# Substitutions in an antibody Fv against an Hpt domain-containing protein from Andreprevotia

Target sequence: MFDPREELASIEATFVQLQQLLGMDMRGELLEAYFVTQDECLKRLAQALYAANSNEAVEAAHKLKGAAAQLGAAHMSVLCSQVEQHARAGRLDEVRRQWPPMSELAGQLGQALKR

Starting Fv, with each chain numbered sequentially: VH: QVQLVESGGGLIQPGGSLRLSCAVSGFKGKKILITWVRQAPGKGLEWVSVIALKDNTYYADSVVGRFTISRDNSKNTLYLQMNSLRAEDTAVYYCASIDIGRLLSWLIAYWGQGTLVTVSS VL: DIQMTQSPSTLSASVGDRVTITCRASQSINVFLAWYQQKPGKAPKLLIYDDSTLQSGVPSRFSGSGSGTEFTLTISSLQPDDFATYYCQQALEFVYPTFGQGTKVDIK

Predicted complex (target, then binder):
Amino acid sequence: MFDPREELASIEATFVQLQQLLGMDMRGELLEAYFVTQDECLKRLAQALYAANSNEAVEAAHKLKGAAAQLGAAHMSVLCSQVEQHARAGRLDEVRRQWPPMSELAGQLGQALKR
Amino acid sequence: QVQLVESGGGLIQPGGSLRLSCAVSGFKGKKILITWVRQAPGKGLEWVSVIALKDNTYYADSVVGRFTISRDNSKNTLYLQMNSLRAEDTAVYYCASIDIGRLLSWLIAYWGQGTLVTVSS
Amino acid sequence: DIQMTQSPSTLSASVGDRVTITCRASQSINVFLAWYQQKPGKAPKLLIYDDSTLQSGVPSRFSGSGSGTEFTLTISSLQPDDFATYYCQQALEFVYPTFGQGTKVDIK
């Protein structure tokens, strides 16, 4: 079980670090790009599960894993890594079991960070 | 599309100074960082310096204290001032760009043609 | 500093061969690895980013895999255009990027 507050703190630490490095606040650009990516990857993953397409599930999970890691969404990145591993092994039943906690975390991030 | 053109390379004695220029175009609507990467003859790629937004500057240990990266936004040009040059600074110097406006494209994607600096007695 | 170590330093191969180049990071870089191709007298060209995503226009015979500390570039069937030097680069720290030392792919 992930604590949403830990996830949000990790993401905030990324914004602080980037502002120190780059000399400007990149929060808006990063969040916009992240949520576009999250929404597209979750749609692709749902479609892959419906079509039983393991390769597409791998690609969608891999892309979201990278985006989450870049944002500092550590728990989302771990969930995507698990989904990617199961999809590579053809274990789509395990990918489907990971869907509810991933979808819940995605919604929590959206509620907390959009606006 | 982003285009980068280096100039200012040449032959210089050890201990001398040289200033490289990088003319940047095609970046309208993009947030980019410009970096210098060098390659000694027959050797691999070595990162040299980057200038971040608001002119924060960063340098490799091999050049810190000797090289200075700067920018003139009115001319869309970056400079690498190289002082106290050594034989081991002999290399092709590339300017290159990182597109920081996209989450998954913080990579060195666009490279100039390079300019040769030779440091020799 | 994140050190990137490539192997082999050189390899000889024939057209049609399967070629594998490895890259190891001194610490985890997650998926943030790029591969570049460089031909003599030319600037490097980005081939692969995020360890396995092909840059637009790159032939499908190129593939990348790995994560964490171990990464592989594979050319499934070597073509004449593929004789070049290949570099990996950690993209975790874009301010302090580091490159592998390169792998030269020569004609056998």
């Amino acid at each position: 079980m992930f604590d949403p507050r830990e996830e949000l703190a990790s993401i905030e630490a990324t914004f602080v670090q980037l502002q120190q490095l780059l000399g400007m606040d990149m929060r808006g650009e990063l969040l916009e790009a992240y949520f576009v990516t999250q929404d597209e990857c979750l749609k692709r993953l749902a479609q892959a599960l419906y079509a039983a397409n393991s390769n597409e599930a791998v690609e969608a999970a891999h892309k979201l894993k990278g985006a989450a890691a870049q944002l500092g969404a550590a728990h989302m990145s771990v969930l995507c890594s698990q989904v990617e591993q199961h999809a590579r092994a053809g274990r789509l039943d395990e990918v489907r079991r990971q869907w509810p906690p991933m979808s819940e975390l995605a919604g929590q991030l959206g509620q907390a960070l959009k606006r | 599309q982003v285009q980068l053109v280096e100039s200012g390379g040449g032959l210089i004695q050890p201990g001398g100074s040289l200033r490289l220029s990088c003319a940047v175009s095609g970046f309208k609507g993009k947030k980019i960082l410009i970096t210098w990467v060098r390659q000694a003859p027959g050797k691999g790629l070595e990162w040299v310096s980057v200038i971040a937004l608001k002119d924060n500057t960063y340098y490799a240990d091999s050049v810190v204290g000797r090289f200075t990266i700067s920018r003139d936004n009115s001319k869309n040009t970056l400079y690498l001032q190289m002082n106290s040059l050594r034989a081991e600074d002999t290399a092709v110097y590339y300017c290159a760009s990182i597109d920081i406006g996209r989450l998954l494209s913080w990579l060195i994607a666009y490279w100039g043609q390079g300019t040769l600096v030779t440091v020799s007695s | 500093d994140i050190q990137m170590t490539q192997s082999p330093s050189t390899l000889s191969a024939s057209v049609g061969d399967r070629v594998t180049i490895t890259c190891r990071a001194s610490q985890s870089i997650n998926v943030f690895l790029a591969w570049y191709q460089q031909k003599p007298g030319k600037a490097p060209k980005l081939l692969i980013y995020d360890d396995s995503t092909l840059q637009s226009g790159v032939p499908s015979r190129f593939s990348g895999s790995g994560s964490g500390t171990e990464f592989t570039l594979t050319i499934s069937s070597l073509q004449p255009d593929d004789f070049a030097t290949y570099y990996c680069q950690q993209a975790l720290e874009f301010v302090y990027p580091t490159f592998g030392q390169g792998t030269k792919v020569d004609i056998k």

All structures and binding outcomes here are computational predictions, and none comes from an assay.

## Mutant 1: H:K31N

Carrying H:K31N, the modelled complex appears less stable than with the starting design. (H: and L: mark the antibody's heavy and light chains; residues without a prefix belong to the target.)

H:K31, in CDR-H1, lies against M26 and E29 and forms a salt bridge with the glutamate. Asparagine is shorter and neutral, so it probably supplies neither the reach nor the charge, although the mutant's pose is too uncertain to confirm this. The lysine stays.

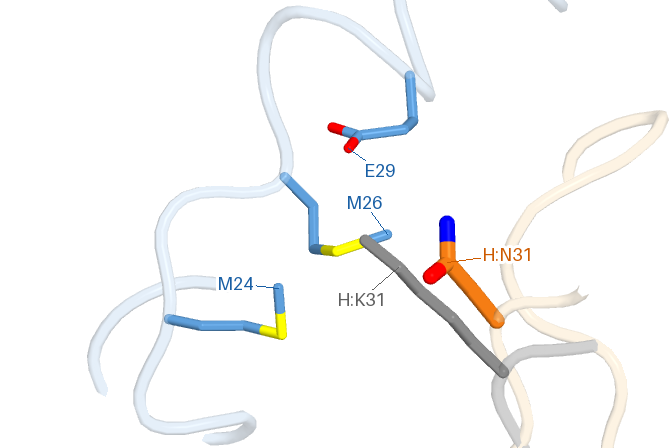
H:K31N near M24, M26 and E29, with the old side chain in gray, the new one in orange and target residues in blue. Dashes in these pictures mark polar contacts in a single prediction; a bond that most other predictions lack is treated as absent in the text.

## Mutant 2: L:V95P

With L:V95P, affinity for the target will probably increase greatly.

L:V95, in CDR-L3, only grazes L21, and the proline makes no lasting contact at all. The gains appear elsewhere: H:L53 and H:K54 form backbone-to-backbone hydrogen bonds with L22, while H:L104 leaves K63. Proline restricts the backbone, so it may hold CDR-L3 in a shape that lets the whole Fv sit better. This mutant becomes the best design so far.

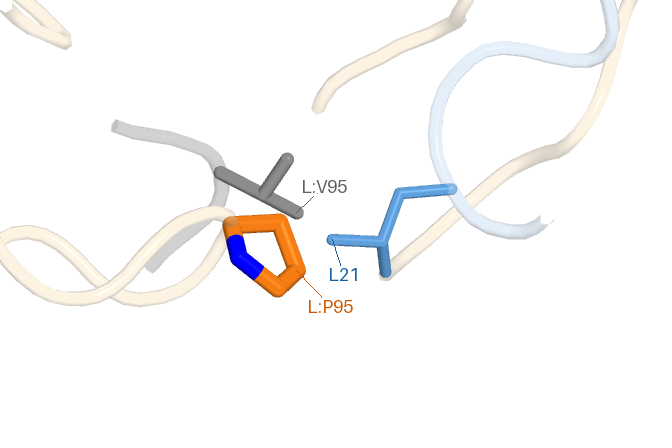
L:V95P beside the target's L21.

## Mutant 3: H:L104F

In the H:L104F mutant, predicted recognition of the target is poorer than in the best design so far.

H:L104, in CDR-H3, rests against Q70 and hydrogen-bonds to it through its backbone. Phenylalanine reaches T14, L18, L30 and L71 as well as Q70, but the hydrogen bond disappears. H:K31 also loses M24, and H:K54 loses its bond to L22. The larger ring seems to find new hydrophobic contacts at the cost of shifting the rest of the interface. Leucine is kept.

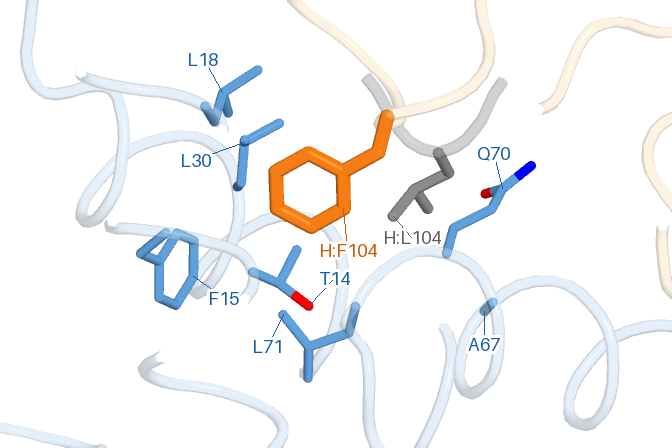
H:L104F among T14, L18, L30, Q70 and L71.

## Mutant 4: H:N56V + L:F32L

Within the binder, the H:N56V + L:F32L change sharply decreases predicted affinity.

H:N56, in CDR-H2, hydrogen-bonds to the backbone of Q20, which a valine side chain cannot do. L:F32, in CDR-L1, covers A69 and Q70, and leucine offers a smaller surface without the flat ring. Either loss could matter, but the mutant has no reliable pose and the two effects cannot be separated. Both substitutions are dropped.

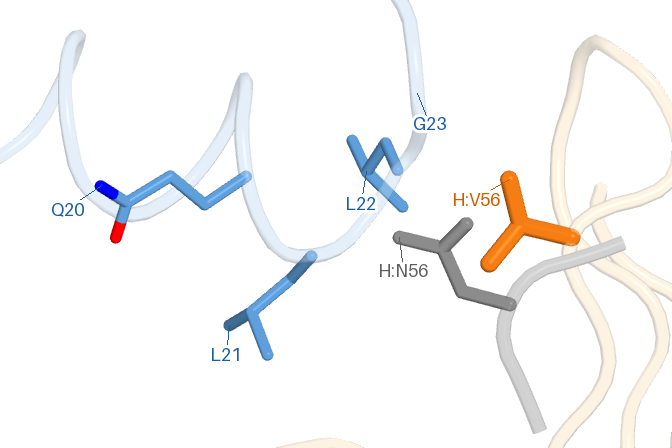
H:N56V, one substitution of the pair, near Q20, L21, L22 and G23.

## Mutant 5: L:V31I + L:D51N

The L:V31I + L:D51N mutant is predicted to engage the target much less strongly than the best design so far.

Both original residues meet H62: L:V31 of CDR-L1 lies against it, and L:D51 of CDR-L2 hydrogen-bonds to it. Isoleucine adds bulk and asparagine removes a negative charge. These look like conservative changes, yet the mutant cannot be placed on the target with confidence, so which one does the damage remains unknown. Neither is kept.

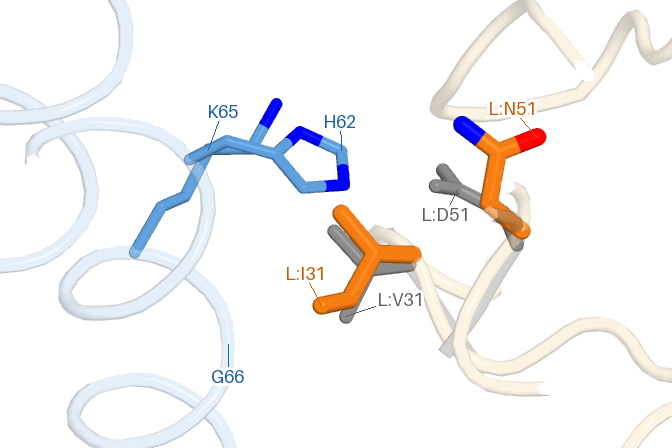
L:V31I + L:D51N near H62, K65 and G66.

## Mutant 6: H:I100L + L:N30Y

Carrying H:I100L + L:N30Y, the modelled complex appears far more stable than with the best design so far.

In CDR-H3, H:L100 touches M26 just as the isoleucine does. In CDR-L1, L:N30 only brushes K65, A69 and S77, whereas tyrosine settles against K65, G66 and A69. Glycine and alanine leave a helix surface open, which plausibly suits a flat ring.

Elsewhere, H:L53 gains M26 and H:L103 gains L18 and E29, while H:K31 loses M24, H:L33 loses L22 and L:F32 loses A69. The tyrosine shows the clearer local change, but neither substitution is tested alone, so the credit belongs to the pair. Both are carried forward.

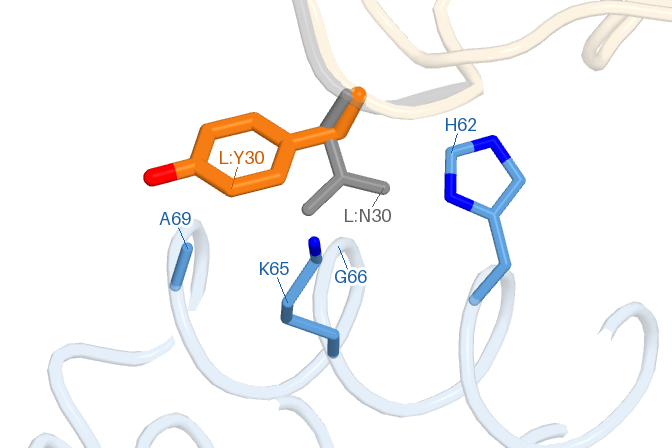
L:N30Y near H62, K65, G66 and A69, with the old binder superimposed on the new pose.

## Mutant 7: L:F94W

With L:F94W, affinity for the target will probably fall steeply.

L:F94, in CDR-L3, contacts both L21 and L22, but tryptophan holds only L21. H:L104 picks up L30, while H:L103 loses L18, L:V31 loses K63 and L:L92 loses its backbone hydrogen bond to Q70. The indole may be too large to fit against both leucines without displacing the Fv. Phenylalanine stays.

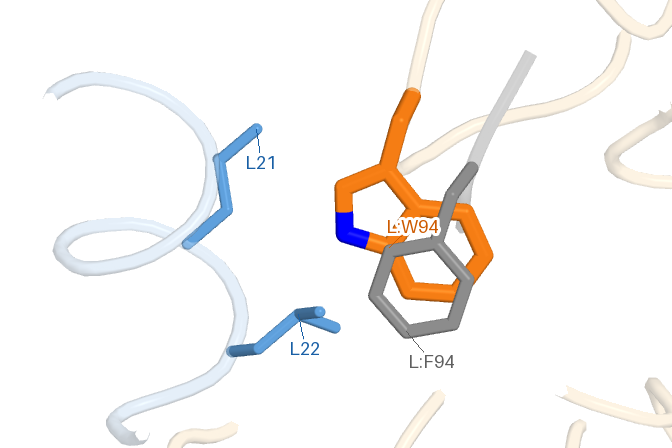
L:F94W beside L21 and L22.

## Mutant 8: H:K31H + H:A52L

In the H:K31H + H:A52L mutant, predicted recognition is far poorer than in the best design so far.

H:K31 lies against M26 and pairs with E29. Histidine, like the earlier asparagine, is shorter and mostly uncharged. H:A52, in CDR-H2, already touches L22 with just a methyl group, so leucine could crowd that spot. With no trustworthy pose and both changes made together, these explanations remain tentative. The pair is discarded.

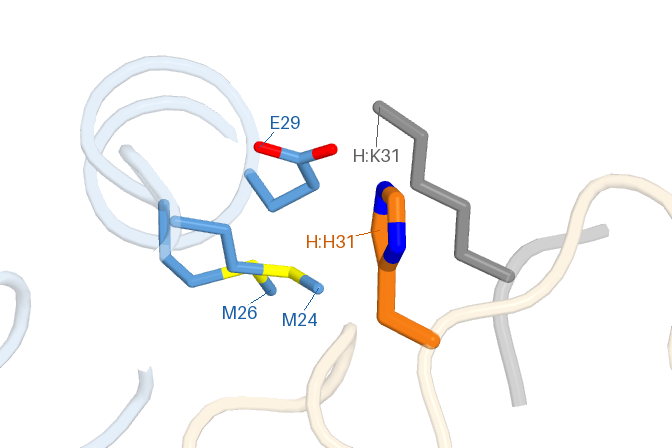
H:K31H, one substitution of the pair, near M24, M26 and E29.

## Mutant 9: H:L53F

Within the binder, the H:L53F change increases predicted affinity.

H:L53, in CDR-H2, contacts L22, M24 and M26 and shares a backbone hydrogen bond with L22. Phenylalanine keeps that bond and the contacts with L22 and M24, and trades M26 for G23. A ring may lie well over this target loop, where glycine leaves the backbone exposed.

There are losses too: H:K54 gives up its bond to L22, and both L:V31 and L:D51 let go of H62. The contacts therefore explain the gain only in part. H:F53 joins the best design so far.

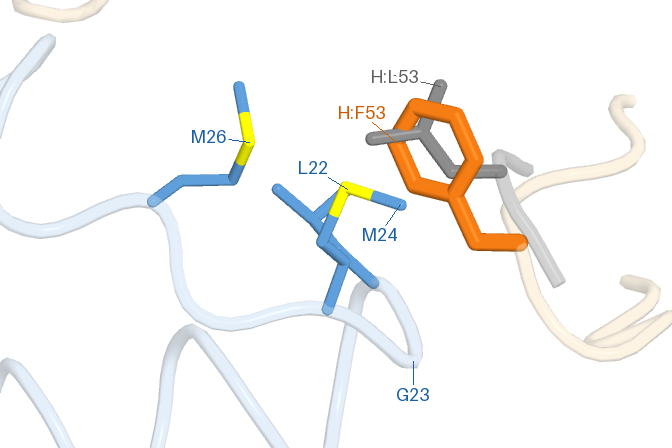
H:L53F against L22, G23, M24 and M26.

## Mutant 10: H:L103A + H:S105G

The H:L103A + H:S105G mutant is expected to engage the target much less strongly than the best design so far.

H:L103, in CDR-H3, sits against M26, E29 and L30, and alanine keeps no stable contact. H:S105 has no lasting contact, and its glycine replacement only skims Q70 while probably making the loop more flexible. H:L104 loses Y34 and L:L92 loses its bond to Q70. New light-chain contacts with H62, through L:V31, L:D51 and L:G66, evidently do not compensate. Neither substitution is retained.

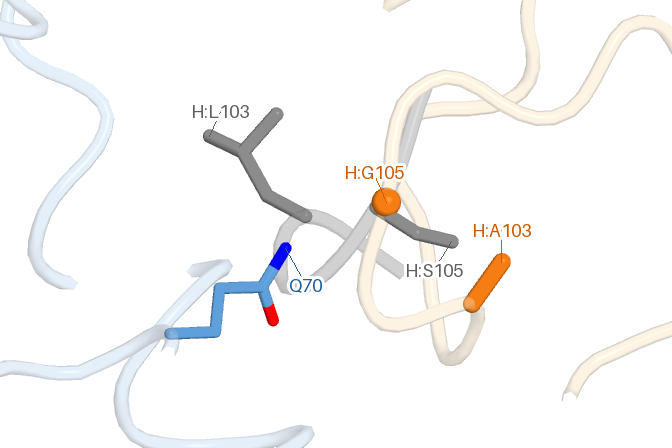
H:L103A + H:S105G with Q70, the old binder overlaid on the new pose.

## Mutant 11: H:L103Y

Carrying H:L103Y, the modelled complex appears less stable than with the best design so far.

Although larger than leucine, tyrosine holds none of its contacts with M26, E29 and L30. H:L104 loses T37 and L:L92 again loses its bond to Q70, while L:V31 and L:D51 return to H62. Since both a smaller and a larger residue fail to hold this patch, it seems to call for leucine's size and branched shape. H:L103 stays.

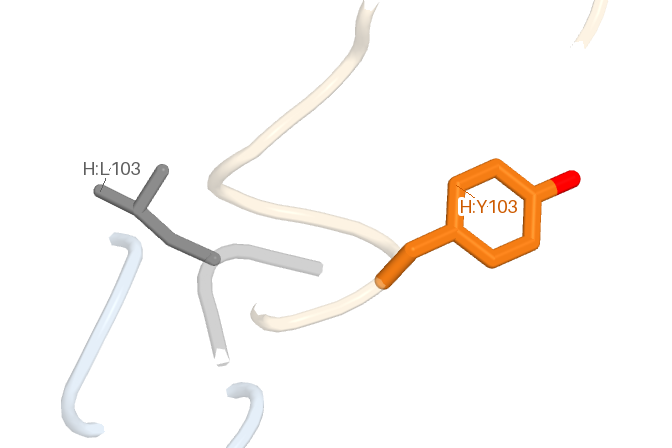
H:L103Y, with the old binder superimposed on the new pose and no target residue near enough to show.

## Mutant 12: H:K54N + H:L103A

With H:K54N + H:L103A, affinity for the target will probably decrease.

H:K54, in CDR-H2, touches G23. Asparagine keeps that contact and adds L22, including a backbone hydrogen bond. H:A103, however, only grazes A33 and leaves the leucine's patch behind. H:K31 gains E29, H:L104 trades T37 for L30, and L:Y30 bonds to H62 through its backbone, while H:F53 loses G23 and L:L92 loses Q70. Whatever the asparagine contributes, the pair falls short and is dropped.

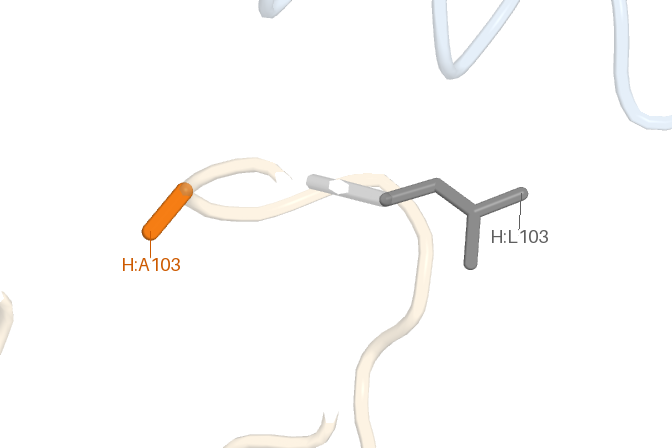
H:L103A from this pair, with the old binder overlaid on the new pose and no target residue within drawing range.

## Mutant 13: H:L103A

In the H:L103A mutant, predicted recognition is poorer than in the best design so far.

Alanine just brushes L30 and A33, in place of the leucine's firm contact with M26, E29 and L30. H:L104 again trades T37 for L30, and L:Y30 and L:V31 pick up H62.

This mutant isolates the alanine and shows that it is enough to cause a predicted loss. By comparison, H:K54N offers no clear rescue in mutant 12, and H:S105G probably deepens the loss in mutant 10. Leucine is retained.

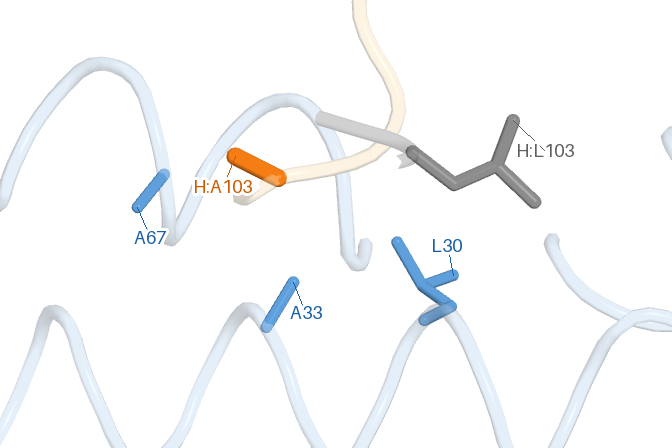
H:L103A near L30, A33 and A67, with the old binder superimposed on the new pose.

## Mutant 14: H:L33I + H:A52E

Within the binder, the H:L33I + H:A52E change greatly decreases predicted affinity.

H:L33, in CDR-H1, is at the edge of contact with L22, and H:A52 lies directly against it. Isoleucine moves a branch closer to the backbone, while glutamate brings bulk and charge to a hydrophobic spot. Both mutants that enlarge H:A52 lack a dependable pose, which suggests that space is tight, though each carries a second substitution. The pair is not kept.

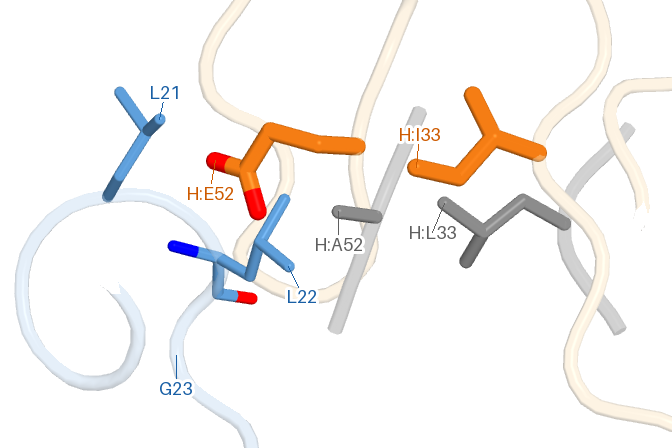
H:L33I + H:A52E near L21, L22 and G23.

## The best design and what the target favors

The best design overall is mutant 9, which carries H:L53F + H:I100L + L:N30Y + L:V95P. It has a confidently modelled interface and is predicted to bind far better than the starting design.

Final sequence: VH: QVQLVESGGGLIQPGGSLRLSCAVSGFKGKKILITWVRQAPGKGLEWVSVIAFKDNTYYADSVVGRFTISRDNSKNTLYLQMNSLRAEDTAVYYCASIDLGRLLSWLIAYWGQGTLVTVSS VL: DIQMTQSPSTLSASVGDRVTITCRASQSIYVFLAWYQQKPGKAPKLLIYDDSTLQSGVPSRFSGSGSGTEFTLTISSLQPDDFATYYCQQALEFPYPTFGQGTKVDIK

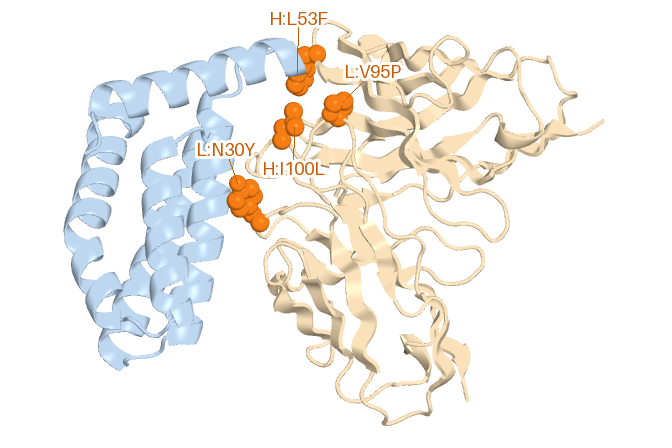
The final complex, with the target in pale blue, the binder in pale orange and side chains that differ from the start as orange spheres.

The predictions favor close hydrophobic cover of the target from L18 to L30. H:F53 lies over L22, G23 and M24, a small H:A52 touches L22, L:F94 spans L21 and L22, and H:W106 meets L18 and L22. H:L100 contacts M26, and H:L103 covers M26, E29 and L30. The long H:K31 is preferred to asparagine, although in the final model it rests against M24 and M26 without its earlier salt bridge. H:F53, H:N56 and H:Y58 add hydrogen bonds to the target backbone from Q20 to L22.

Along the helix from K65 to Q70, the favored design places the aromatic rings of L:Y30 and L:F32, with backbone hydrogen bonds to Q70 from H:L104 and L:L92. The H:L104 side chain lies among A33, Y34, T37 and A67. L:P95 appears to help through loop shape rather than contact.

The predictions disfavor larger rings at H:L103, H:L104 and L:F94, and trimming H:L103 to alanine. Enlarging H:A52 or altering H:N56, L:V31, L:F32 or L:D51 also looks risky, though that evidence comes only from paired substitutions. Extra contacts are no guarantee of improvement, and regaining H62 does not make up for losing the hydrophobic fit at M26 and L30.